The target is a zinc-ribbon domain-containing protein from Sphingomonadaceae, or possibly just one domain of it.

Target sequence: MSWSVRFKDLSDFGRYDANLMAFCWCGHKGVLDAHKVGRWFYCFRWNTTFEMLGMHLRCSRCGNHPKRWGPTPFPPDRPEWMASEQNWARLVRRLRG

Starting design, a 72-residue minibinder: NELRRARELYEENSPEFQRFMDEFMDGIESGESPEAIAERLARAIRDNPGLSPDERIFLEVLHSFVMRIINN

In silico complex, binder last:
Amino acid sequence: MSWSVRFKDLSDFGRYDANLMAFCWCGHKGVLDAHKVGRWFYCFRWNTTFEMLGMHLRCSRCGNHPKRWGPTPFPPDRPEWMASEQNWARLVRRLRG
Amino acid sequence: NELRRARELYEENSPEFQRFMDEFMDGIESGESPEAIAERLARAIRDNPGLSPDERIFLEVLHSFVMRIINN
Repeated sequence: MSWSVRFKDLSDFGRYDANLMAFCWCGHKGVLDAHKVGRWFYCFRWNTTFEMLGMHLRCSRCGNHPKRWGPTPFPPDRPEWMASEQNWARLVRRLRG
Repeated sequence: NELRRARELYEENSPEFQRFMDEFMDGIESGESPEAIAERLARAIRDNPGLSPDERIFLEVLHSFVMRIINN
């Protein structure tokens, strides 16, 4: 059974306690909390299919979309951006407005 | 605790851990089954007596993750 059957959509990451690892063309890499990324995509009605996840991610170093991404057991990098409803709501408001 | 250690090893940007992760991601992207990836990781752990303790931990963390996917 291929990985595409196991990881069709961002919502599948939680089933396996997986987070989202992303790799930039510039060499920067990061691990995103898949649950919080899912809330982010839902808020903006973005496509959550696995193949489309990179279209809405940006590297914090160079601003490019990631070169590759996939599931990882690793804990996420930056909890404070998504650690509280206050921080999340502030960011959502900025992006919508 | 091994998960935290594996993450730290990957973040140190050592060529060996970058290669391990690249091979893992290549397998996923090429459509290799979880079972095939797990077997390849198991062989890497078993058949490389020169692995450092840290390298072994890293590969075992990846192997355990793949086994979780297989078993669920």

The target's site has a helical region bearing Trp3, Arg6 and Tyr16, strands bearing Phe23, Lys29, Val31 and Arg68, and a proline-rich loop running from Pro73 to Asp77. The binder meets it with four helices. All structures and binding changes here come from a model's predictions, with nothing measured. Each variant is made from the best design so far and compared with it.

F65M on the target: predicted to be a large impairment. In helix 4, the binder's Phe65 lies against target Ala18, Pro71, Thr72 and Pro73. Methionine keeps the rest of these but loses Ala18. Proline rings pair well with flat aromatic faces, so a thin, flexible chain is probably a poor substitute. Phe65 stays.

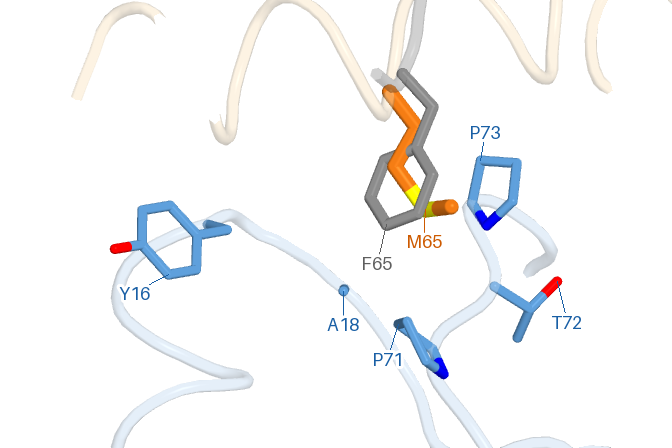
F65M near target Ala18, Pro71, Thr72 and Pro73, with the old side chain gray, the new one orange and target residues blue. These views use one predicted model apiece and draw its polar contacts as dashes; only those that persist from model to model count as bonds in the text.

Assuming the binder acquires P34I, the complex is predicted to be more stable. Pro34, in helix 3, rests on target Ser2 and Trp3. Isoleucine instead meets target Val5 and Phe7 and forms a backbone-to-backbone hydrogen bond with Val5. Proline has no amide hydrogen to donate, so the gain may come from the backbone as well as the greasy side chain. P34I is carried forward.

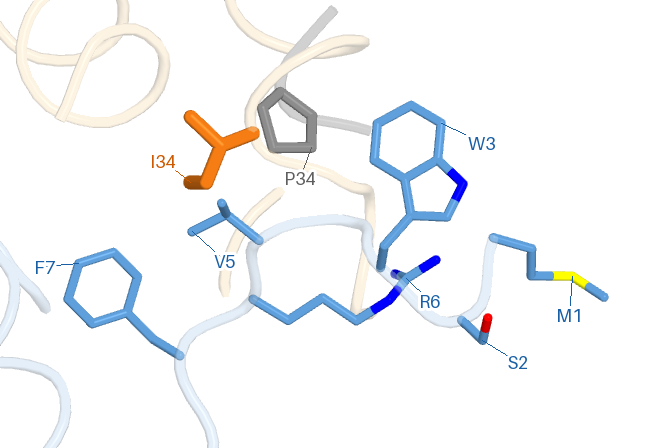
P34I beside target Ser2, Trp3, Val5 and Phe7.

R4Y+I28Y+G31Q binding outlook: predicted negative. Binder Tyr4 finds target Pro75, where arginine had no lasting partner. Tyr28, in helix 2, keeps target Phe7 and Phe50 but trades Pro71 for Trp3. Gln31 loses the loop glycine's backbone hydrogen bond to target Arg6, and the salt bridge from binder Asp22 to target Arg68 also goes. These losses may outweigh the new packing, but no single mutation can be blamed. All are dropped.

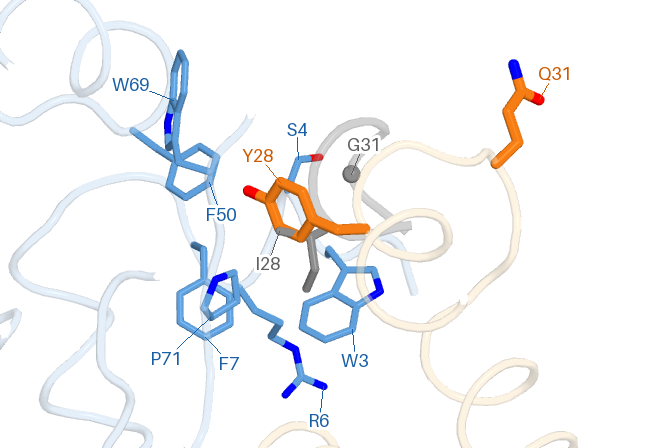
I28Y and G31Q with target Trp3, Arg6, Phe7, Phe50 and Pro71.

I69L on the target: a predicted impairment. The binder's Ile69, in helix 4, nestles among target Val5, Phe7 and Tyr16. Leucine swaps Val5 for Trp3 and adds a backbone hydrogen bond to target Arg6, while binder Arg68 loses its bond to the backbone of target Asp17. The contacts give no clear explanation, though this patch may prefer isoleucine's branching. Ile69 is retained.

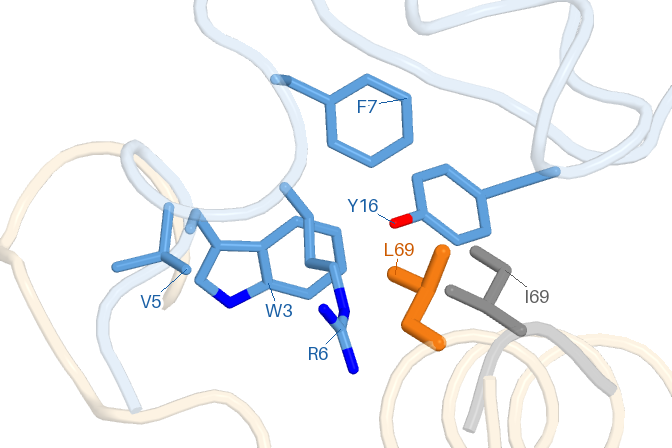
I69L among target Trp3, Val5, Arg6, Phe7 and Tyr16.

With E35L in the binder, the complex is expected to be less stable. Glu35, in helix 3, only grazes target Trp3, Ser4 and Val5, and leucine holds on to nothing. The small contact changes elsewhere don't account for the decline. Perhaps this edge position simply offers a hydrophobic group nowhere to bury itself. Glu35 stays.

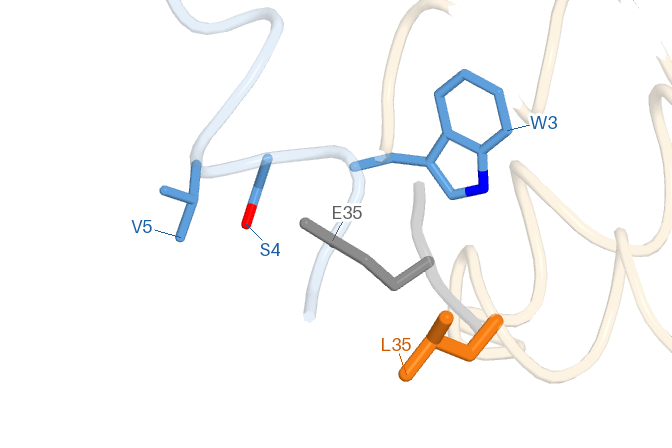
E35L near target Trp3, Ser4 and Val5.

R7A+E35R+V61I binding outlook: negative in the model. The binder's Arg7, in helix 1, touches target Phe74 and forms a salt bridge with Asp77. Alanine contacts Phe74 and Pro75 but cannot pair with the acid. Binder Arg35 finds no partner, Ile61 presses more firmly on target Pro73 and Phe74 than valine did, and the binder shifts position. The lost salt bridge is a plausible cause, though not isolated here. The set is discarded.

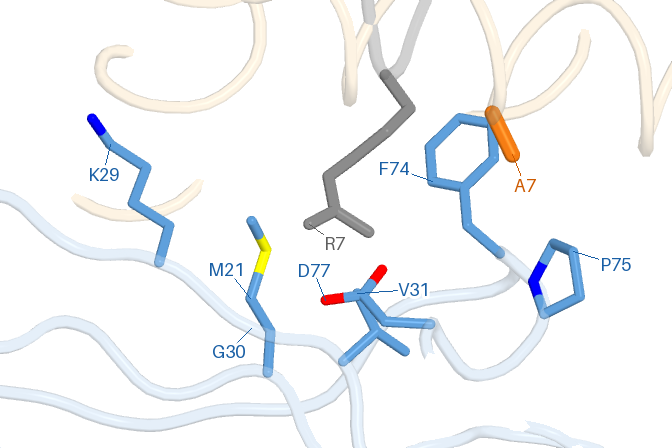
R7A with target Phe74, Pro75 and Asp77.

D26K+I34Y+R68N on the target: impairment predicted. Binder Lys26 gives up the salt bridge to target Arg68. Tyr34 trades isoleucine's hold on target Val5 and Phe7 for Trp3 and Arg6. The binder's own Arg68, shortened to asparagine, loses its salt bridge to target Asp17 and its hydrogen bonds to the backbone of Tyr16 and Asp17. Broken charge pairs on both fronts could explain the result, and nothing is kept.

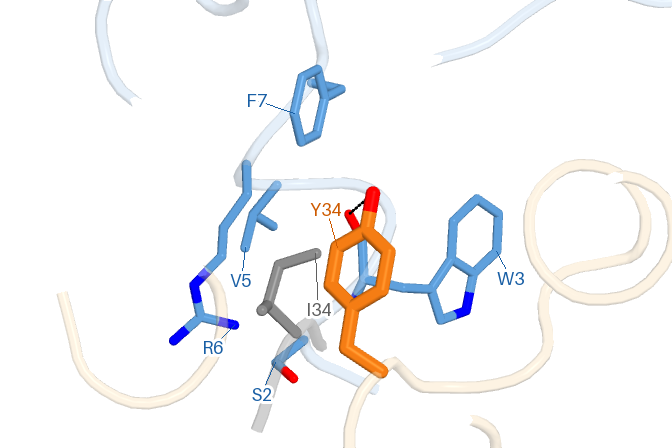
I34Y beside target Trp3, Val5, Arg6 and Phe7.

If the binder takes R7L, the modelled complex becomes less stable. Leucine lies against target Phe74 and Pro75, but the salt bridge to target Asp77 disappears, as it did with alanine. This time the mutation stands alone, which strengthens the inference that binder position 7 needs its positive charge. Arg7 stays.

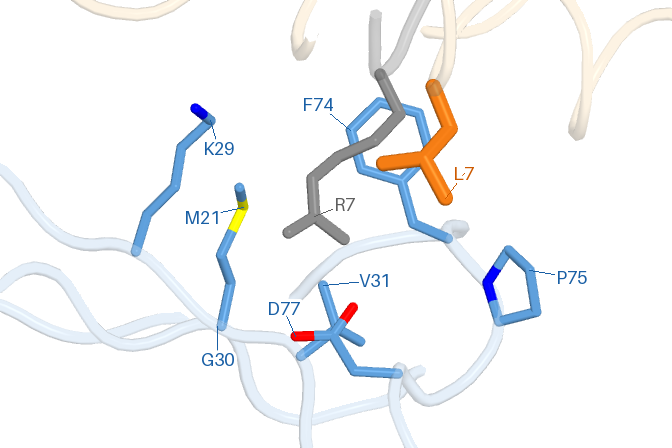
R7L facing target Phe74, Pro75 and Asp77.

R7Y+F24L+F58R binding outlook: computed to be negative. Binder Tyr7 only skims target Phe74 and Pro75, with no bridge to Asp77. Leu24 loses phenylalanine's faint contact with target Pro71, while Arg58 leans more fully on target Phe74. The binder shifts, and its Met21 leaves target Phe23 and Phe74. This fits a need for charge at position 7, although the other mutations may contribute. None is adopted.

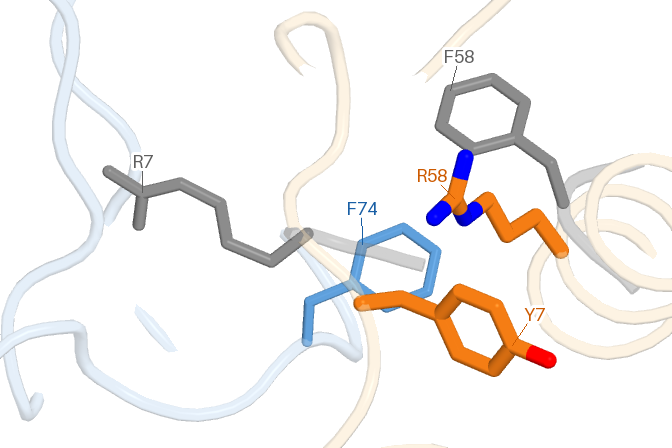
R7Y and F58R near target Phe74, with the old binder laid onto the new pose.

R4N+F24N+I69M on the target: a severe predicted impairment. The model cannot place this binder reliably, so there are no new contacts to read. Beforehand, binder Arg4 has no stable partner, Phe24 brushes target Pro71, and Ile69 sits among target Val5, Phe7 and Tyr16. Making Phe24 polar could disturb the binder's own core, and methionine could fit less well at 69, but both are guesses. The variant is rejected.

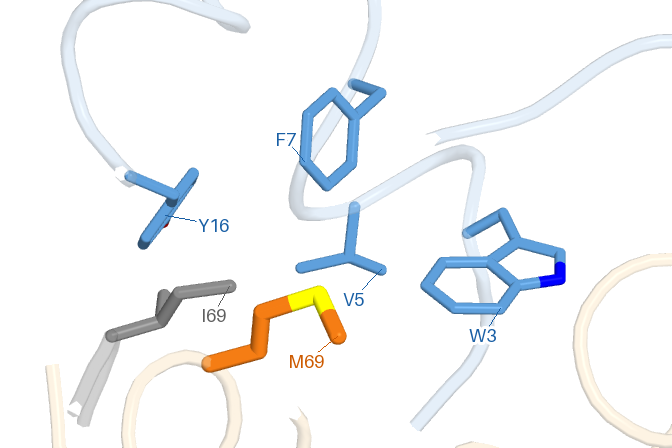
I69M with target Trp3, Val5, Phe7 and Tyr16.

Given L3K, the complex is predicted to be more stable. Near the start of helix 1, binder Leu3 touches target Pro73. Lysine reaches target Asp17 and makes a salt bridge, while binder Arg7 regains contact with target Val31 and Pro75, including a hydrogen bond to the Pro75 backbone. Binder Arg68 loses its bond to the Asp17 backbone, but the exchange seems worthwhile. L3K joins P34I in the best design so far.

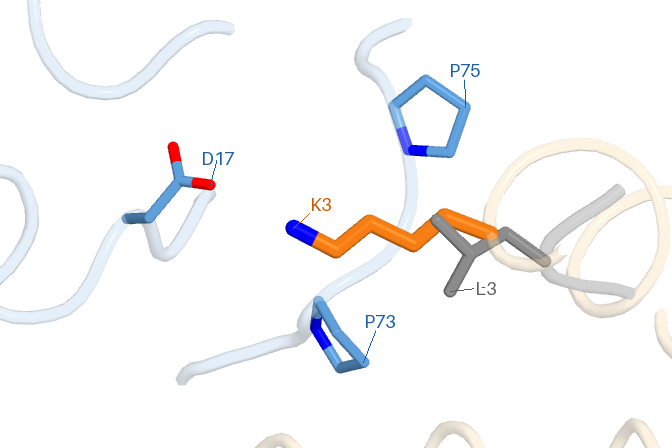
L3K with target Asp17, Pro73 and Pro75.

D26E+I37K+I70V binding outlook: strongly negative, as predicted by the model. Binder Glu26 still touches target Arg68 but no longer forms a salt bridge, and the bridge from binder Glu29 goes too. Lys37 puts a charge against target Trp3 where isoleucine offered a nonpolar surface. Val70 loses the backbone hydrogen bond to target Arg6. Any of these could hurt, and all are dropped.

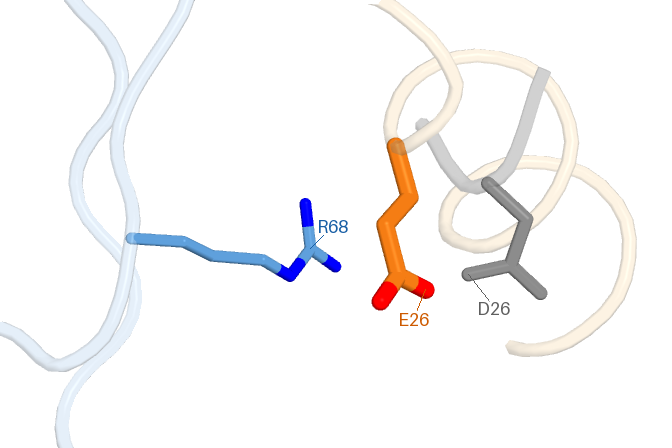
D26E beside target Arg68.

Y10E on the target: a large predicted impairment. In helix 1, the binder's Tyr10 spans target Met21, Lys29 and Phe74. Glutamate leaves that patch for target Asp77 and a salt bridge with Arg78. The whole binder moves, breaking the link between its Lys3 and target Asp17. The ring apparently anchors the helix in a way that a new charge pair cannot replace. Tyr10 stays.

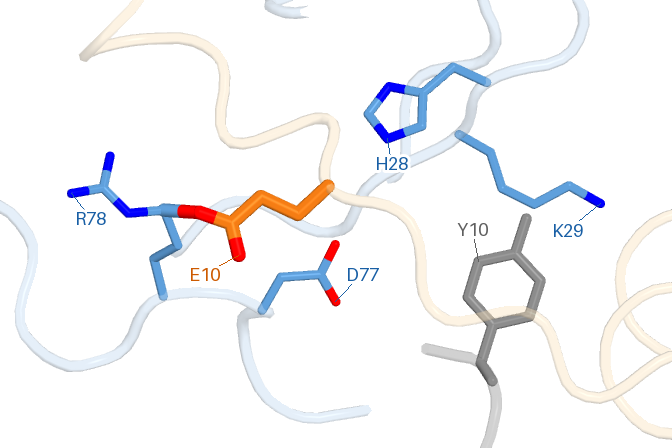
Y10E with target Lys29, Asp77 and Arg78, the old binder laid onto the new pose.

Should the binder acquire D22Y, the complex is expected to be far less stable. Asp22, in helix 2, forms a salt bridge with target Arg68, whereas tyrosine only brushes that arginine and target Phe23. Little else changes, suggesting that this charge pair matters even with binder Asp26 and Glu29 nearby. Asp22 is retained.

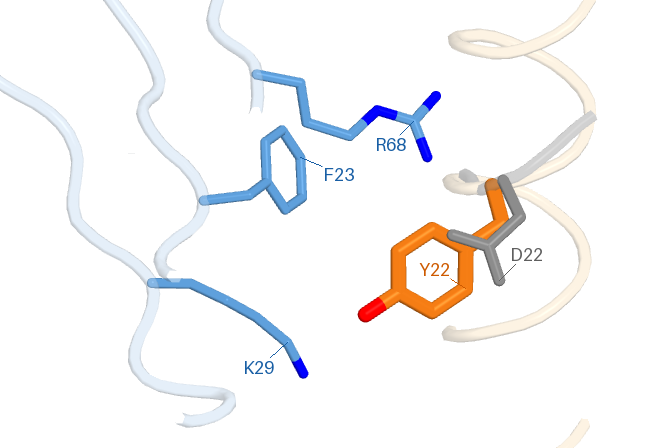
D22Y near target Phe23, Lys29 and Arg68.

I28M binding outlook: predicted neutral. Binder Ile28 now rests on target Trp3, and methionine keeps that contact while reaching target Pro71. The position seems to accept either medium-sized hydrophobic chain, with no evident benefit from the extra reach. Ile28 stays.

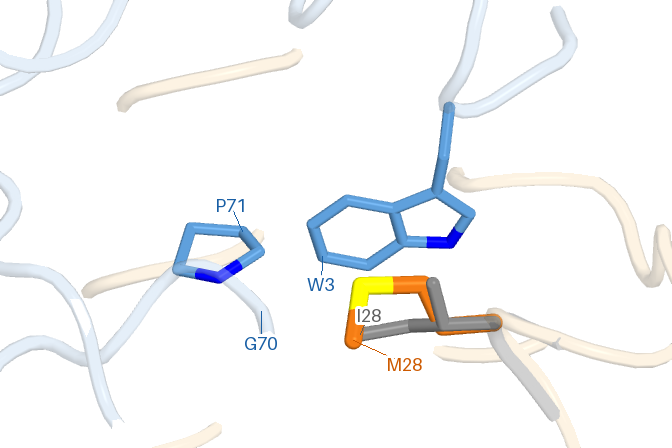
I28M with target Trp3, Gly70 and Pro71.

K3N+R68K+N72Q on the target: a predicted wash. Binder Asn3 exchanges the salt bridge to target Asp17 for contact with Pro73 and a hydrogen bond to its backbone. Binder Lys68 lets go of target Tyr16 and Asp17. Gln72 stays on target Tyr16 while its hydrogen bonding moves from Arg6 to the Arg15 backbone. Gains and losses may cancel, so lysine need not be the only workable choice at position 3. The set is not carried forward.

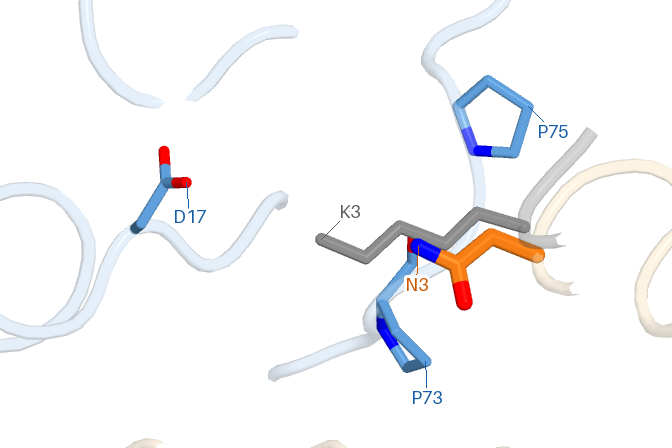
K3N with target Asp17, Pro73 and Pro75.

Assuming R4L+I28Q+E29R, the modelled complex is less stable. Binder Leu4 makes firmer contact with target Pro75, and Gln28 keeps target Trp3 while hydrogen bonding to the Pro71 backbone. Arg29, however, loses glutamate's salt bridge to target Arg68, and binder Asp22 loses its bridge too. Putting a positive charge near that arginine is the likeliest problem, though it is not tested alone. Nothing is kept.

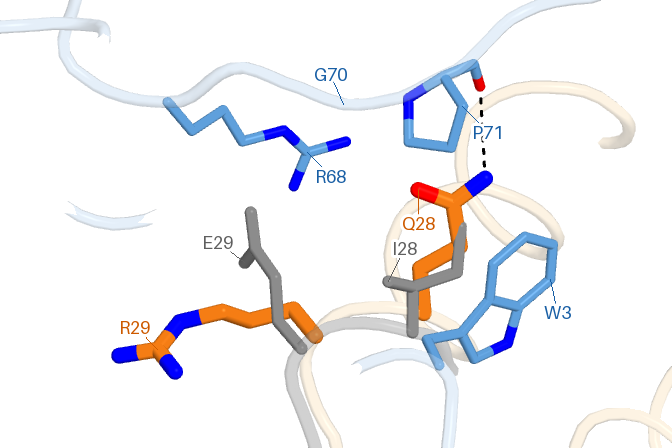
I28Q and E29R with target Trp3, Arg68 and Pro71.

R7K+E16R+M25F binding outlook: predicted positive. Binder Lys7 preserves the salt bridge to target Asp77 and the hydrogen bond to the Pro75 backbone, and adds one to the Pro76 backbone. Position 16 stays clear of the target with either residue. In helix 2, Phe25 keeps methionine's contacts with target Phe23 and Arg68 and extends over Trp69 and Gly70. Both the lysine and the broader ring could help, but their shares cannot be separated. All three mutations are carried forward.

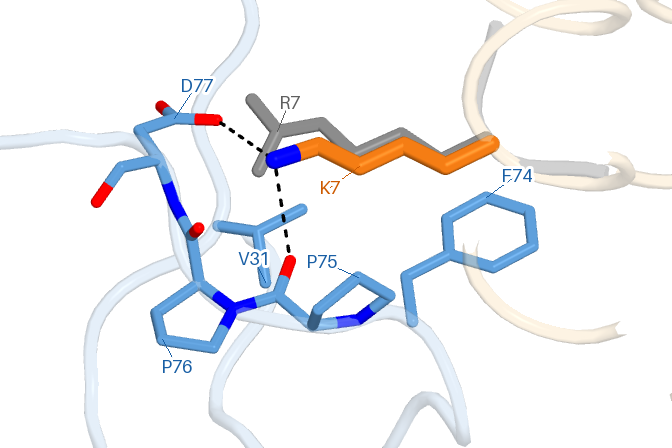
R7K with target Val31, Phe74, Pro75, Pro76 and Asp77.

F65Y on the target: a predicted impairment. Binder Tyr65 touches the same target residues as phenylalanine: Ala18, Pro71, Thr72 and Pro73. Elsewhere, binder Ile28 leaves target Pro71 and binder Arg68 trades contact with target Tyr16 for a salt bridge to Asp17. The contacts don't settle the cause, but the hydroxyl may be awkward in a snug, largely nonpolar spot. Phe65 stays.

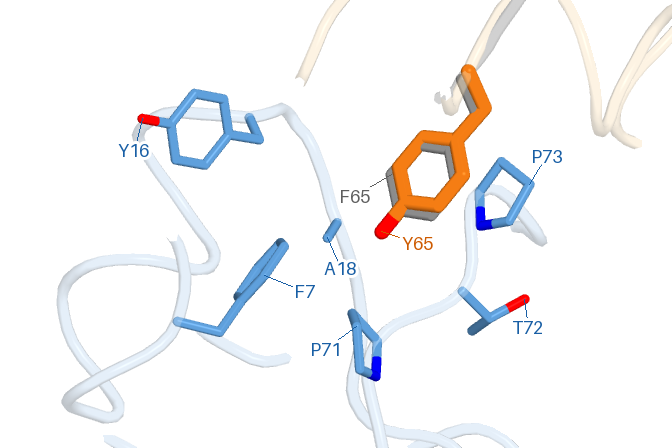
F65Y among target Ala18, Pro71, Thr72 and Pro73.

The overall best design carries L3K+R7K+E16R+M25F+P34I. It is predicted to bind far better than the starting design, with a confidently modelled interface.

Final sequence: NEKRRAKELYEENSPRFQRFMDEFFDGIESGESIEAIAERLARAIRDNPGLSPDERIFLEVLHSFVMRIINN

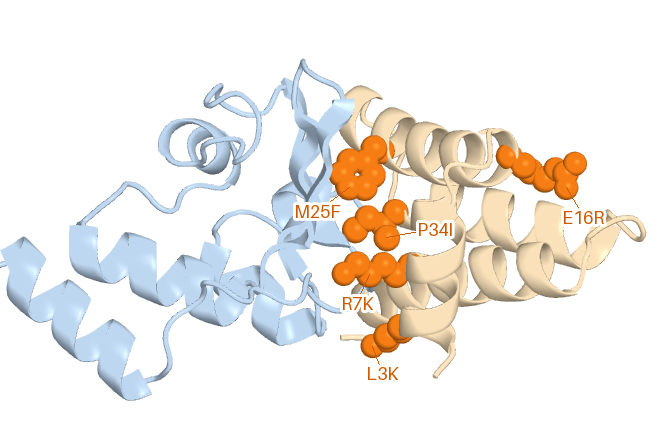
The final complex, with the target pale blue, the binder pale orange and side chains that differ from the start as orange spheres.

The predictions favor a binder with well-fitted hydrophobic anchors: Tyr10 over target Met21, Lys29 and Phe74, Phe65 against target Pro71 to Pro73, and Ile69 beside target Trp3, Phe7 and Tyr16. Isoleucine beats proline at binder position 34, against the target's N-terminal segment, although its exact partners vary between models. Position 28 accepts isoleucine or methionine. Phe25 suits the target's strand surface, with the caveat that it was only tried alongside other mutations.

Around these anchors, the predictions favor matching charges. Lysine at binder position 3 pairs with target Asp17, and lysine or arginine at 7 pairs with target Asp77. Binder Asp22, Asp26 and Glu29 face target Arg68, with the clearest evidence for Asp22. They disfavor removing the charge at 7 or 22, replacing the ring at 10 with an acid, or making the edge position 35 greasy. Even conservative swaps at 65 and 69 are predicted to weaken binding.